# Substitutions in a minibinder against the sigma factor YlaC

Target, RNA polymerase sigma factor YlaC from Paenibacillaceae: MVMAVKQDGKENPSVAIETDYYEARDFPELYDEYFDRVNRYLRCRVHSSWDADDLTTSVFLKALEKFDQYSRRSPFASWIFRIAHNTFIDFVRKVREYPTEAEELLFIEADDEYQPELRVLSKEEMTLLRTRLNMLSQDQRDVLTLRFFADLKISQVAEVLGKSESSVKMISHRGIKVLQSFYEEGDRHEG

Starting minibinder, 64 residues: MKEDLKKMFSLQLSKFENGKVSKRRFTAFMSEFFKFLSDYPDDPEIVEMAKKYKKETDEALKKH

Here is the predicted structure of the unmutated complex.
Amino acid sequence: MVMAVKQDGKENPSVAIETDYYEARDFPELYDEYFDRVNRYLRCRVHSSWDADDLTTSVFLKALEKFDQYSRRSPFASWIFRIAHNTFIDFVRKVREYPTEAEELLFIEADDEYQPELRVLSKEEMTLLRTRLNMLSQDQRDVLTLRFFADLKISQVAEVLGKSESSVKMISHRGIKVLQSFYEEGDRHEG
Amino acid sequence: MKEDLKKMFSLQLSKFENGKVSKRRFTAFMSEFFKFLSDYPDDPEIVEMAKKYKKETDEALKKH
């Protein structure tokens, strides 16, 4: 049942290729379905939940602008997380190049409002997670966050990062070993 | 694109009015949404969309 016979708005241009049905849904449905996954991924990558929320919206607006070019030969997950990863990289580069703007952002409003779609981790848990992620190399962090917070398969992570699957597997293995050293050090709260 | 922009806006507004998204996330969405629309100053439909939706956004935030 891989071809998931969706009766997506048949306003589609009727291109008769098997991959046209790969994710045969309109953009608003895909936006609604993937919003939480993209936001969770970005919240683990950036320190400020305000920035993560802004970036999440930016990701989907960029995706909308390019949606007519999405060939549907690859899963939407791979496509959207490539945009998310690139948006994150641009954000980090921009902050490094223009640090003055970053210092002006003083948000008074708390970000711990109840948000059902974000019940996975508390603020304290996210801080600890970020600390542990910062111990990873850049490649390890990229691979592991896409694997575990974007819930991507190795092949999808490879596509997003432009790496071979064997490279992704090796980076993932090494990153897990680094994380395991932290868990064994604090193993007493595994249960 | 324009129809999808309208649907995205309507979805977020509805979520906010129904308490499904916080004021903070709604404001973050709208900030980026209007920034995106401002990148198309030569498209009269997008310019009009921005004017209309900014008024609706302000009204929604005022009620909340």

The largely helical target site combined nonpolar side chains (Phe27, Pro28, Tyr31, Phe35, Leu61, Leu64) with acidic ones (Asp26, Asp32, Asp53, Asp54, Glu65). The binder met it mainly with its first two helices. All structures, and the direction of each change in binding, came from computation and were not checked by experiment.

Each step was made on, and compared with, the reference, meaning the best design up to that point. Substitutions were carried forward only where stated.

## Step 1: leucine 5 to aspartate

Aspartate at position 5 was predicted to be severely damaging. Leucine, in the first helix, had rested against target Leu64, and the variant could not be placed reliably. A charge probably suited this nonpolar contact poorly.

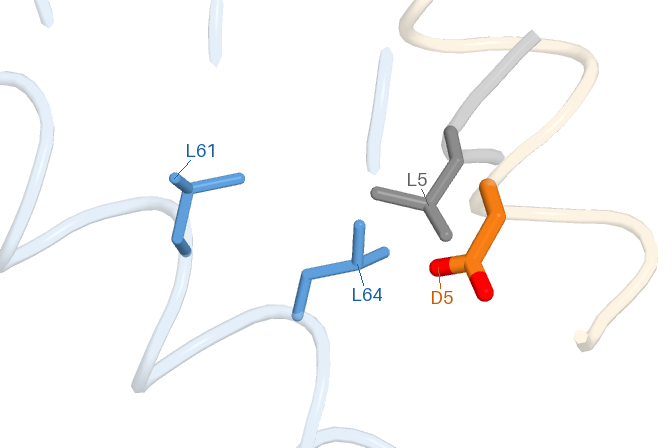
Leucine 5 to aspartate, with the old side chain gray, the new one orange, and target Leu61 and Leu64 blue. Each close-up shows one of several predicted models, with close polar atoms joined by dashes; the text follows the consensus of the predictions, so the two can differ.

## Step 2: arginine 25 to aspartate

This charge reversal in the second helix was predicted to destabilize the complex. Arginine had touched target Phe35 and Leu118 and hydrogen-bonded to Asn39. No dependable binding mode emerged with aspartate, perhaps because a short acid covers Phe35 poorly.

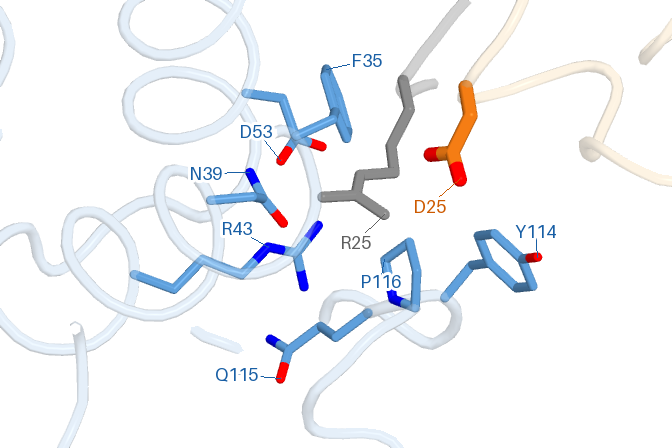
Arginine 25 to aspartate, with target Phe35, Asn39, Arg43 and Asp53.

## Step 3: lysine 23 to tyrosine

Tyrosine at position 23 was predicted to be neutral. Neither side chain made lasting contact with the target from this second-helix position, although binder Arg24 lost its salt bridge to target Asp53.

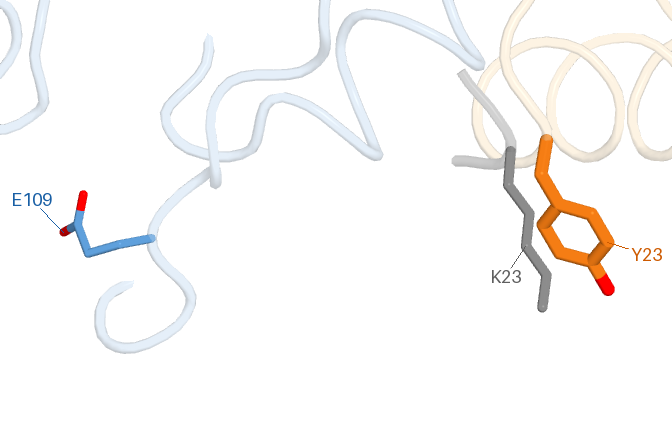
Lysine 23 to tyrosine, with target Glu109.

## Step 4: methionine 1 to histidine

Histidine at the binder's N-terminus was predicted to be tolerated. Methionine had leaned on target Leu64 and Glu65, whereas histidine only grazed them and Asp68, suggesting that this terminal contact contributed little.

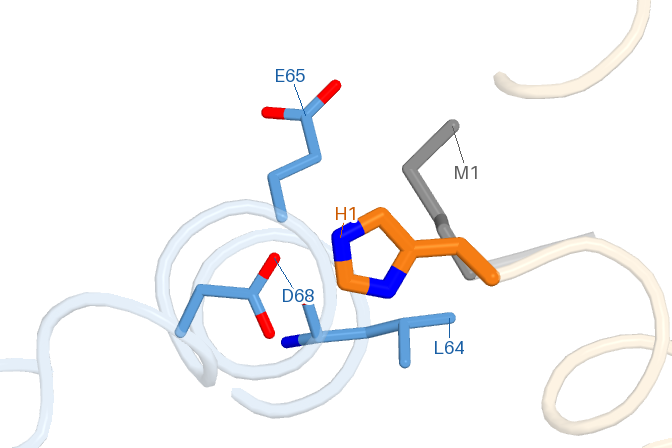
Methionine 1 to histidine, with target Leu64, Glu65 and Asp68.

## Step 5: lysine 7 to glutamate

The glutamate variant matched the reference in silico. A salt bridge from the first helix to target Asp26 became a pairing of like charges, while contact with target Pro28 persisted. The bridge therefore seemed dispensable.

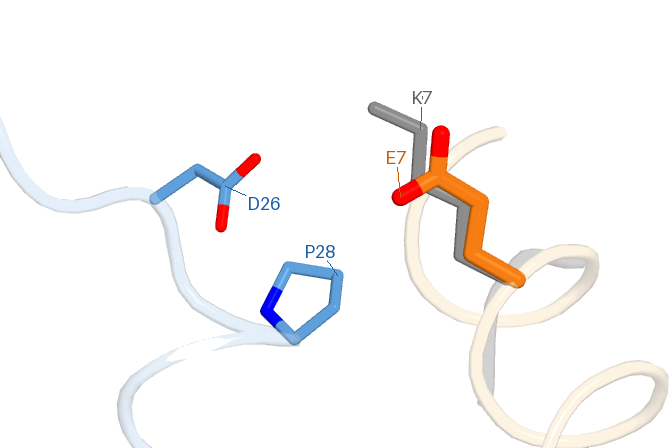
Lysine 7 to glutamate, with target Asp26 and Pro28.

## Step 6: glutamate 32 to threonine

The prediction for threonine at this second-helix position was neutral. Glutamate had lain against target Thr57 and the like-charged Asp54. Threonine hydrogen-bonded to Asp54 and touched Thr57 and Ser58, but relieving the apparent repulsion brought no predicted gain.

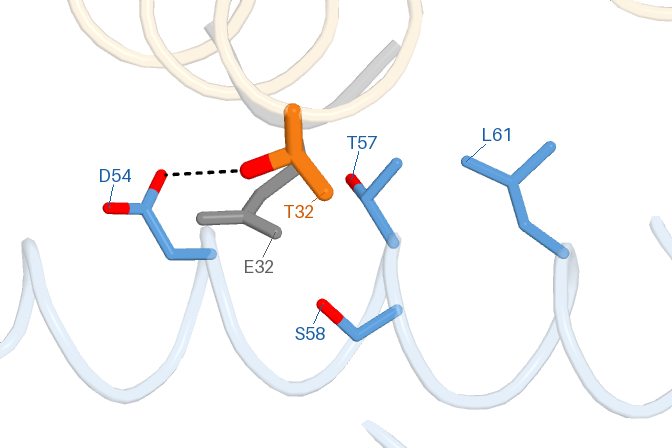
Glutamate 32 to threonine, with target Asp54, Thr57 and Ser58.

## Step 7: phenylalanine 29 to lysine

With lysine at position 29, the binder underperformed in silico. The phenyl ring had reached from the second helix to target Tyr31 and Thr57, and the variant's placement was uncertain. A long, charged side chain may have been hard to bury there.

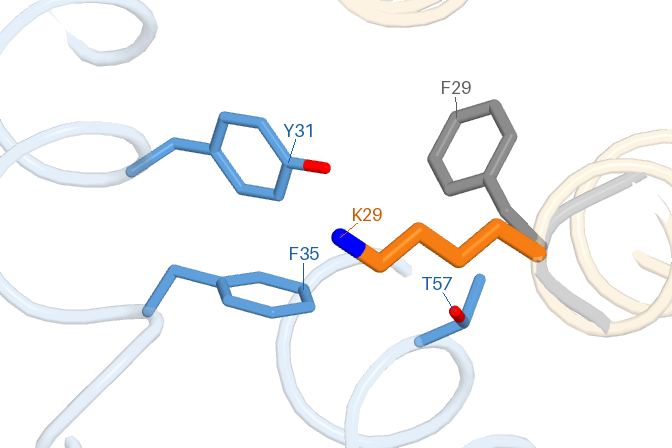
Phenylalanine 29 to lysine, overlaid on the earlier design's pose, with target Tyr31, Phe35 and Thr57.

## Step 8: phenylalanine 29 to glutamine, phenylalanine 33 to arginine, tyrosine 40 to tryptophan

Together, these substitutions were predicted to be strongly deleterious. In the reference, Phe29 met target Tyr31 and Thr57, Phe33 brushed target Thr57 and Leu61, and the loop residue Tyr40 hydrogen-bonded to target Glu65. The variant gave no trustworthy pose, and no single substitution could be blamed.

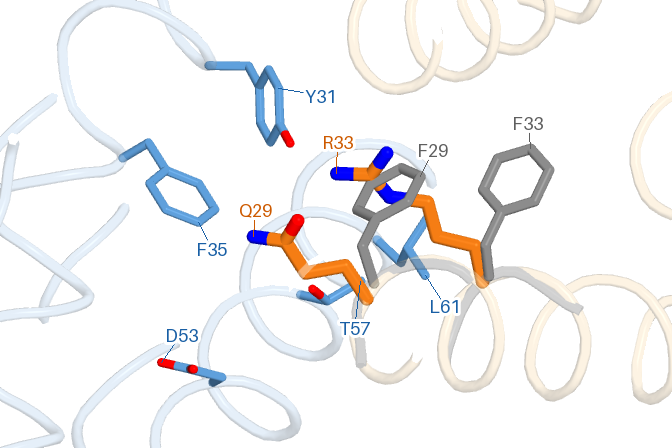
Phenylalanine 33 to arginine and phenylalanine 29 to glutamine, overlaid on the earlier design's pose, with target Tyr31, Thr57 and Leu61.

## Step 9: methionine 1 to glutamate, methionine 8 to isoleucine, arginine 25 to asparagine

This combination was predicted to be damaging. Binder Met1 had touched target Leu64 and Glu65, Met8 had sat against target Phe27 and Tyr31, and Arg25 had covered target Phe35. The variant's contacts could not be established, though shorter side chains at 8 and 25 may have left those rings less covered.

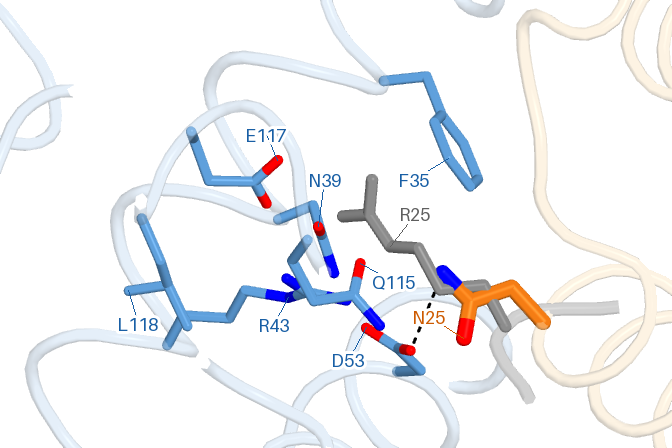
Arginine 25 to asparagine, with target Phe35, Asn39 and Leu118.

## Step 10: arginine 25 to phenylalanine

Phenylalanine at position 25 was predicted to be tolerated. It kept the contact with target Phe35 and met Asp53, giving up Asn39 and Leu118. Set beside the aspartate result, this suggested that bulk mattered more here than positive charge.

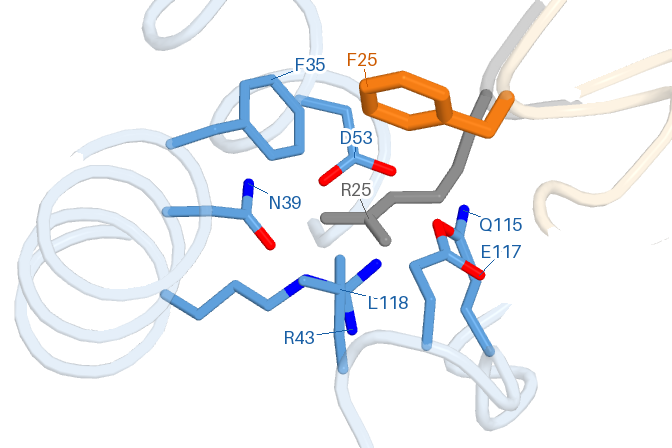
Arginine 25 to phenylalanine, with target Phe35, Asn39 and Asp53.

## Step 11: arginine 24 to glutamine

Glutamine at position 24 was predicted to stabilize the complex, and the variant became the reference. Arginine, in the second helix, had formed a salt bridge with target Asp53 but sat close to target Arg43. Glutamine hydrogen-bonded to target Ser49 and Asp53 and stayed against Trp50, plausibly keeping the useful contacts without the repulsion.

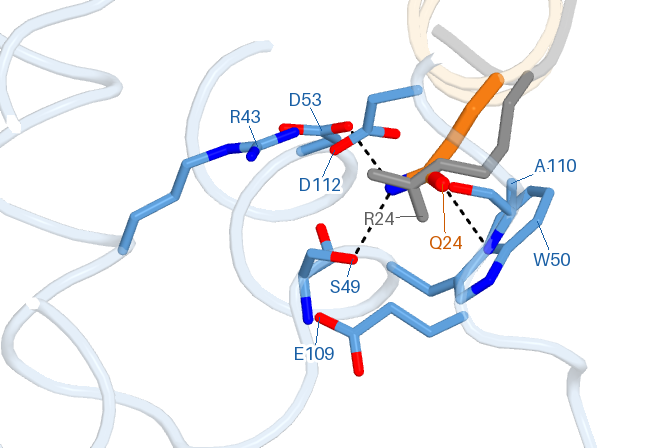
Arginine 24 to glutamine, with target Arg43, Ser49, Trp50 and Asp53.

## Step 12: glutamate 32 to lysine

The lysine variant underperformed the reference in silico. It gained a salt bridge to target Asp54 and a hydrogen bond to Ser58. However, binder Gln24 lost its hydrogen bonds to target Ser49 and Asp53, and binder Arg25 lost a salt bridge to target Asp36. Those losses may have outweighed the local gain.

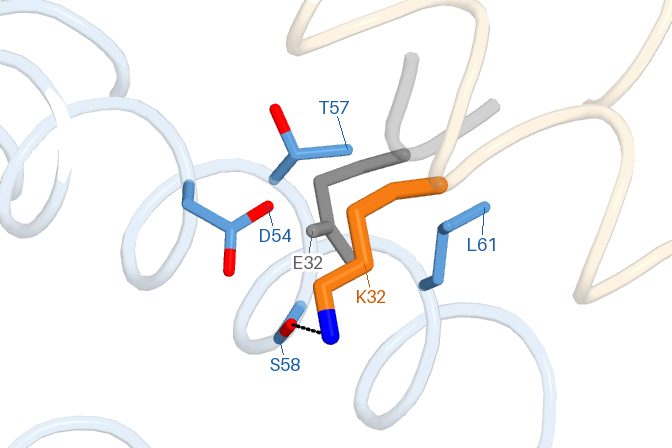
Glutamate 32 to lysine, with target Asp54, Thr57 and Ser58.

## Step 13: phenylalanine 29 to serine

Serine at position 29 was predicted to be highly advantageous and was carried forward. The ring's contacts with target Tyr31 and Thr57 gave way to a hydrogen bond with Thr57. Binder Leu11, Gln12 and Arg25 gained contacts with target Pro28, Tyr31 and Asp53, respectively, so the small side chain may have let both helices settle closer.

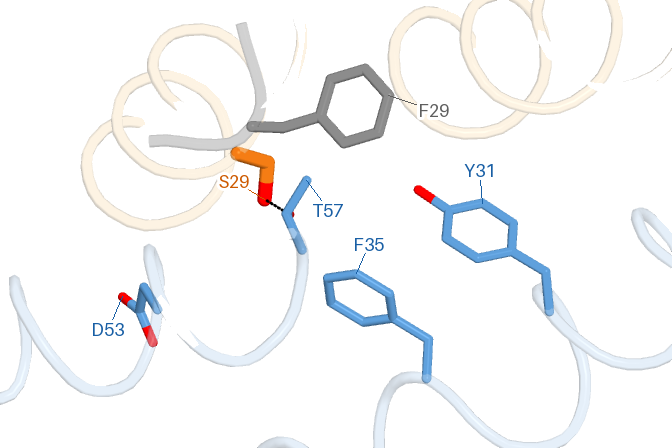
Phenylalanine 29 to serine, with target Tyr31, Phe35 and Thr57.

## Step 14: aspartate 4 to serine

Serine at this first-helix position was predicted to destabilize the complex greatly. It retained aspartate's contacts with target Pro28 and Leu64 and added Phe27, so local contacts did not explain the result. Further along, binder Lys7, Leu11 and Gln12 lost interactions with target Asp26, Pro28 and Tyr31, possibly reflecting a less well seated helix.

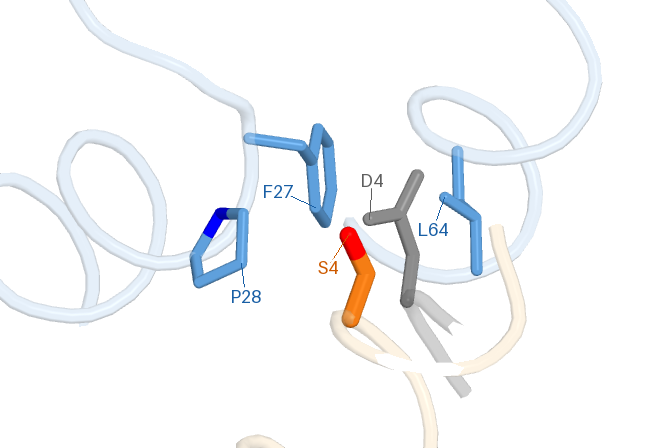
Aspartate 4 to serine, with target Phe27, Pro28 and Leu64.

## Step 15: glutamate 32 to valine

Valine at position 32 was predicted to be strongly deleterious. The binder shifted, and the residue touched target Phe35 and Thr57 instead of Asp54 and Thr57. Binder Leu5 left target Leu64, and binder Gln12 moved its hydrogen bond from target Tyr31 to Asp32. Since similarly shaped threonine had been tolerated in an earlier reference, polarity here may help hold the pose.

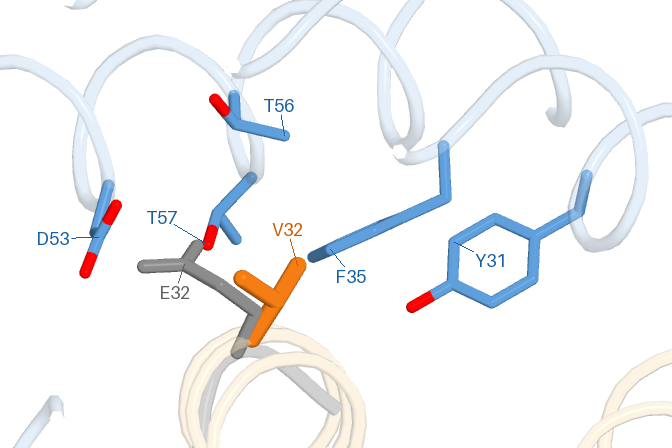
Glutamate 32 to valine, with the old binder overlaid on the new pose beside target Tyr31, Phe35 and Thr57.

## Step 16: alanine 28 to lysine, glutamate 32 to valine, phenylalanine 33 to methionine

These second-helix substitutions together underperformed in silico. Alanine had nestled against target Trp50, Asp53 and Asp54. In a shifted pose, lysine formed a salt bridge with Asp53 but approached target Arg43. Valine and methionine both met target Tyr31, which lost its hydrogen bond to binder Gln12. The shift echoed that seen with valine alone.

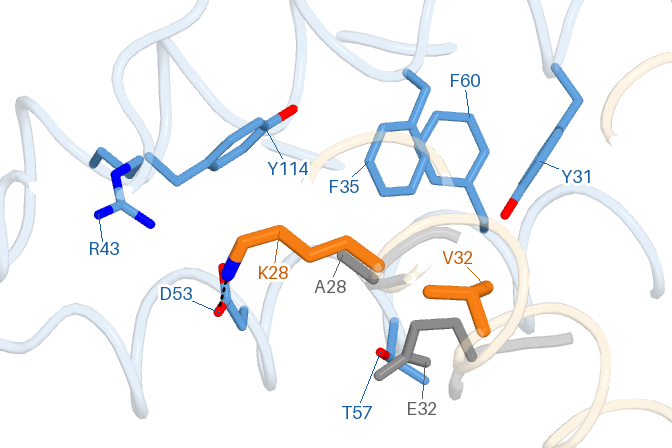
Alanine 28 to lysine and glutamate 32 to valine, with the old binder overlaid on the new pose beside target Tyr31, Phe35, Arg43 and Asp53.

## Step 17: glutamine 12 to glutamate, valine 21 to isoleucine, alanine 28 to serine

This set was predicted to be beneficial and entered the reference. Serine added hydrogen bonds to the backbone of target Asp53 and Asp54 and to the Asp54 side chain. Glutamate kept glutamine's hydrogen bond to target Tyr31, while loop position 21 still made no steady contact. Binder Phe33 also settled against target Leu61. Serine's bonds offered a plausible explanation, but no substitution was tested alone.

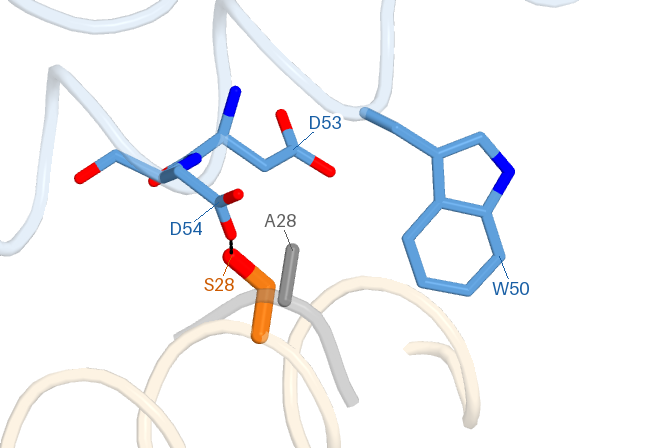
Alanine 28 to serine, with target Trp50, Asp53 and Asp54.

## Step 18: serine 28 to lysine

Lysine at position 28 was predicted to be severely damaging. It touched target Trp50 and formed a salt bridge with Asp54, but serine's hydrogen bonds disappeared. Binder Gln24 also lost its bonds to target Ser49, and binder Phe33 its contact with target Leu61. The space probably suited only a small residue.

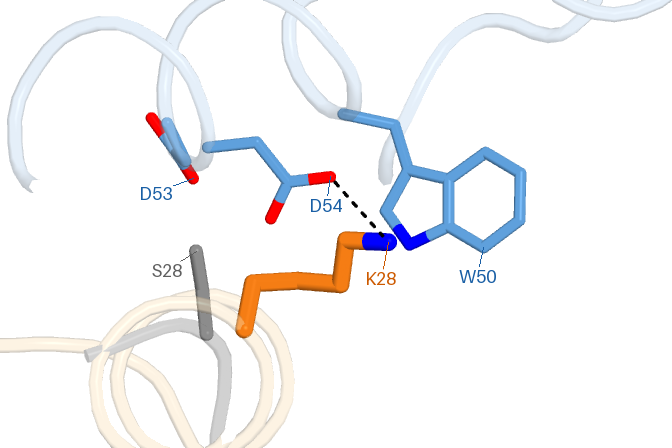
Serine 28 to lysine, with target Trp50, Asp53 and Asp54.

## The final design

The best design overall was the one from step 17: MKEDLKKMFSLELSKFENGKISKQRFTSSMSEFFKFLSDYPDDPEIVEMAKKYKKETDEALKKH

It carried glutamine 12 to glutamate, valine 21 to isoleucine, arginine 24 to glutamine, alanine 28 to serine and phenylalanine 29 to serine. It far outperformed the starting design in silico, and its interface was modelled with confidence.

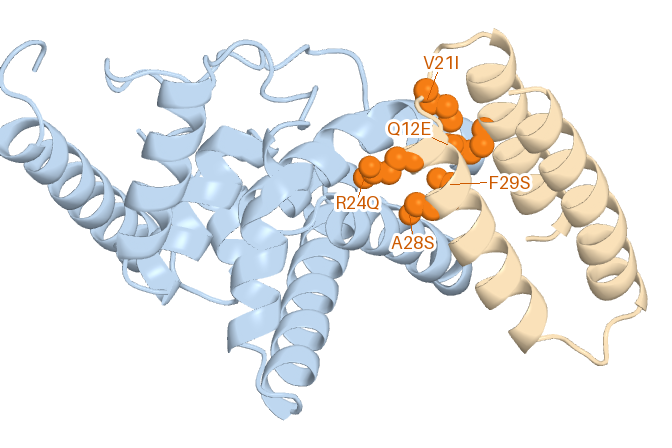
The whole final complex, with the target pale blue, the binder pale orange and the side chains that differ from the start as orange spheres.

## What YlaC wants from a binder

On the first helix, the predictions favored leucine at 5 against target Leu64 and aspartate at 4 beside target Pro28. The final model also placed binder Met8 against target Phe27 and Tyr31, a hydrogen-bonding residue at 12 by Tyr31, and binder Lys15 by target Asp32. Further along the binder, Phe33, Phe36 and Tyr40 covered target Leu61 and Glu65. None of these additional contacts was tested in isolation.

On the second helix, the predictions favored uncharged hydrogen-bonding residues: glutamine at 24 for target Ser49 and Asp53, and small serines at 28 and 29 for target Asp53, Asp54 and Thr57. Position 25 did best with a large side chain over target Phe35, and position 32 with glutamate or threonine. Binder positions 1, 7 and 23 tolerated the substitutions tried.

The predictions argued against aspartate at 5 or 25, serine at 4, valine at 32, and lysine at 28, 29 or 32. Although the site was acidic, the salt bridges from added lysines came with lost hydrogen bonds elsewhere and weaker predicted binding.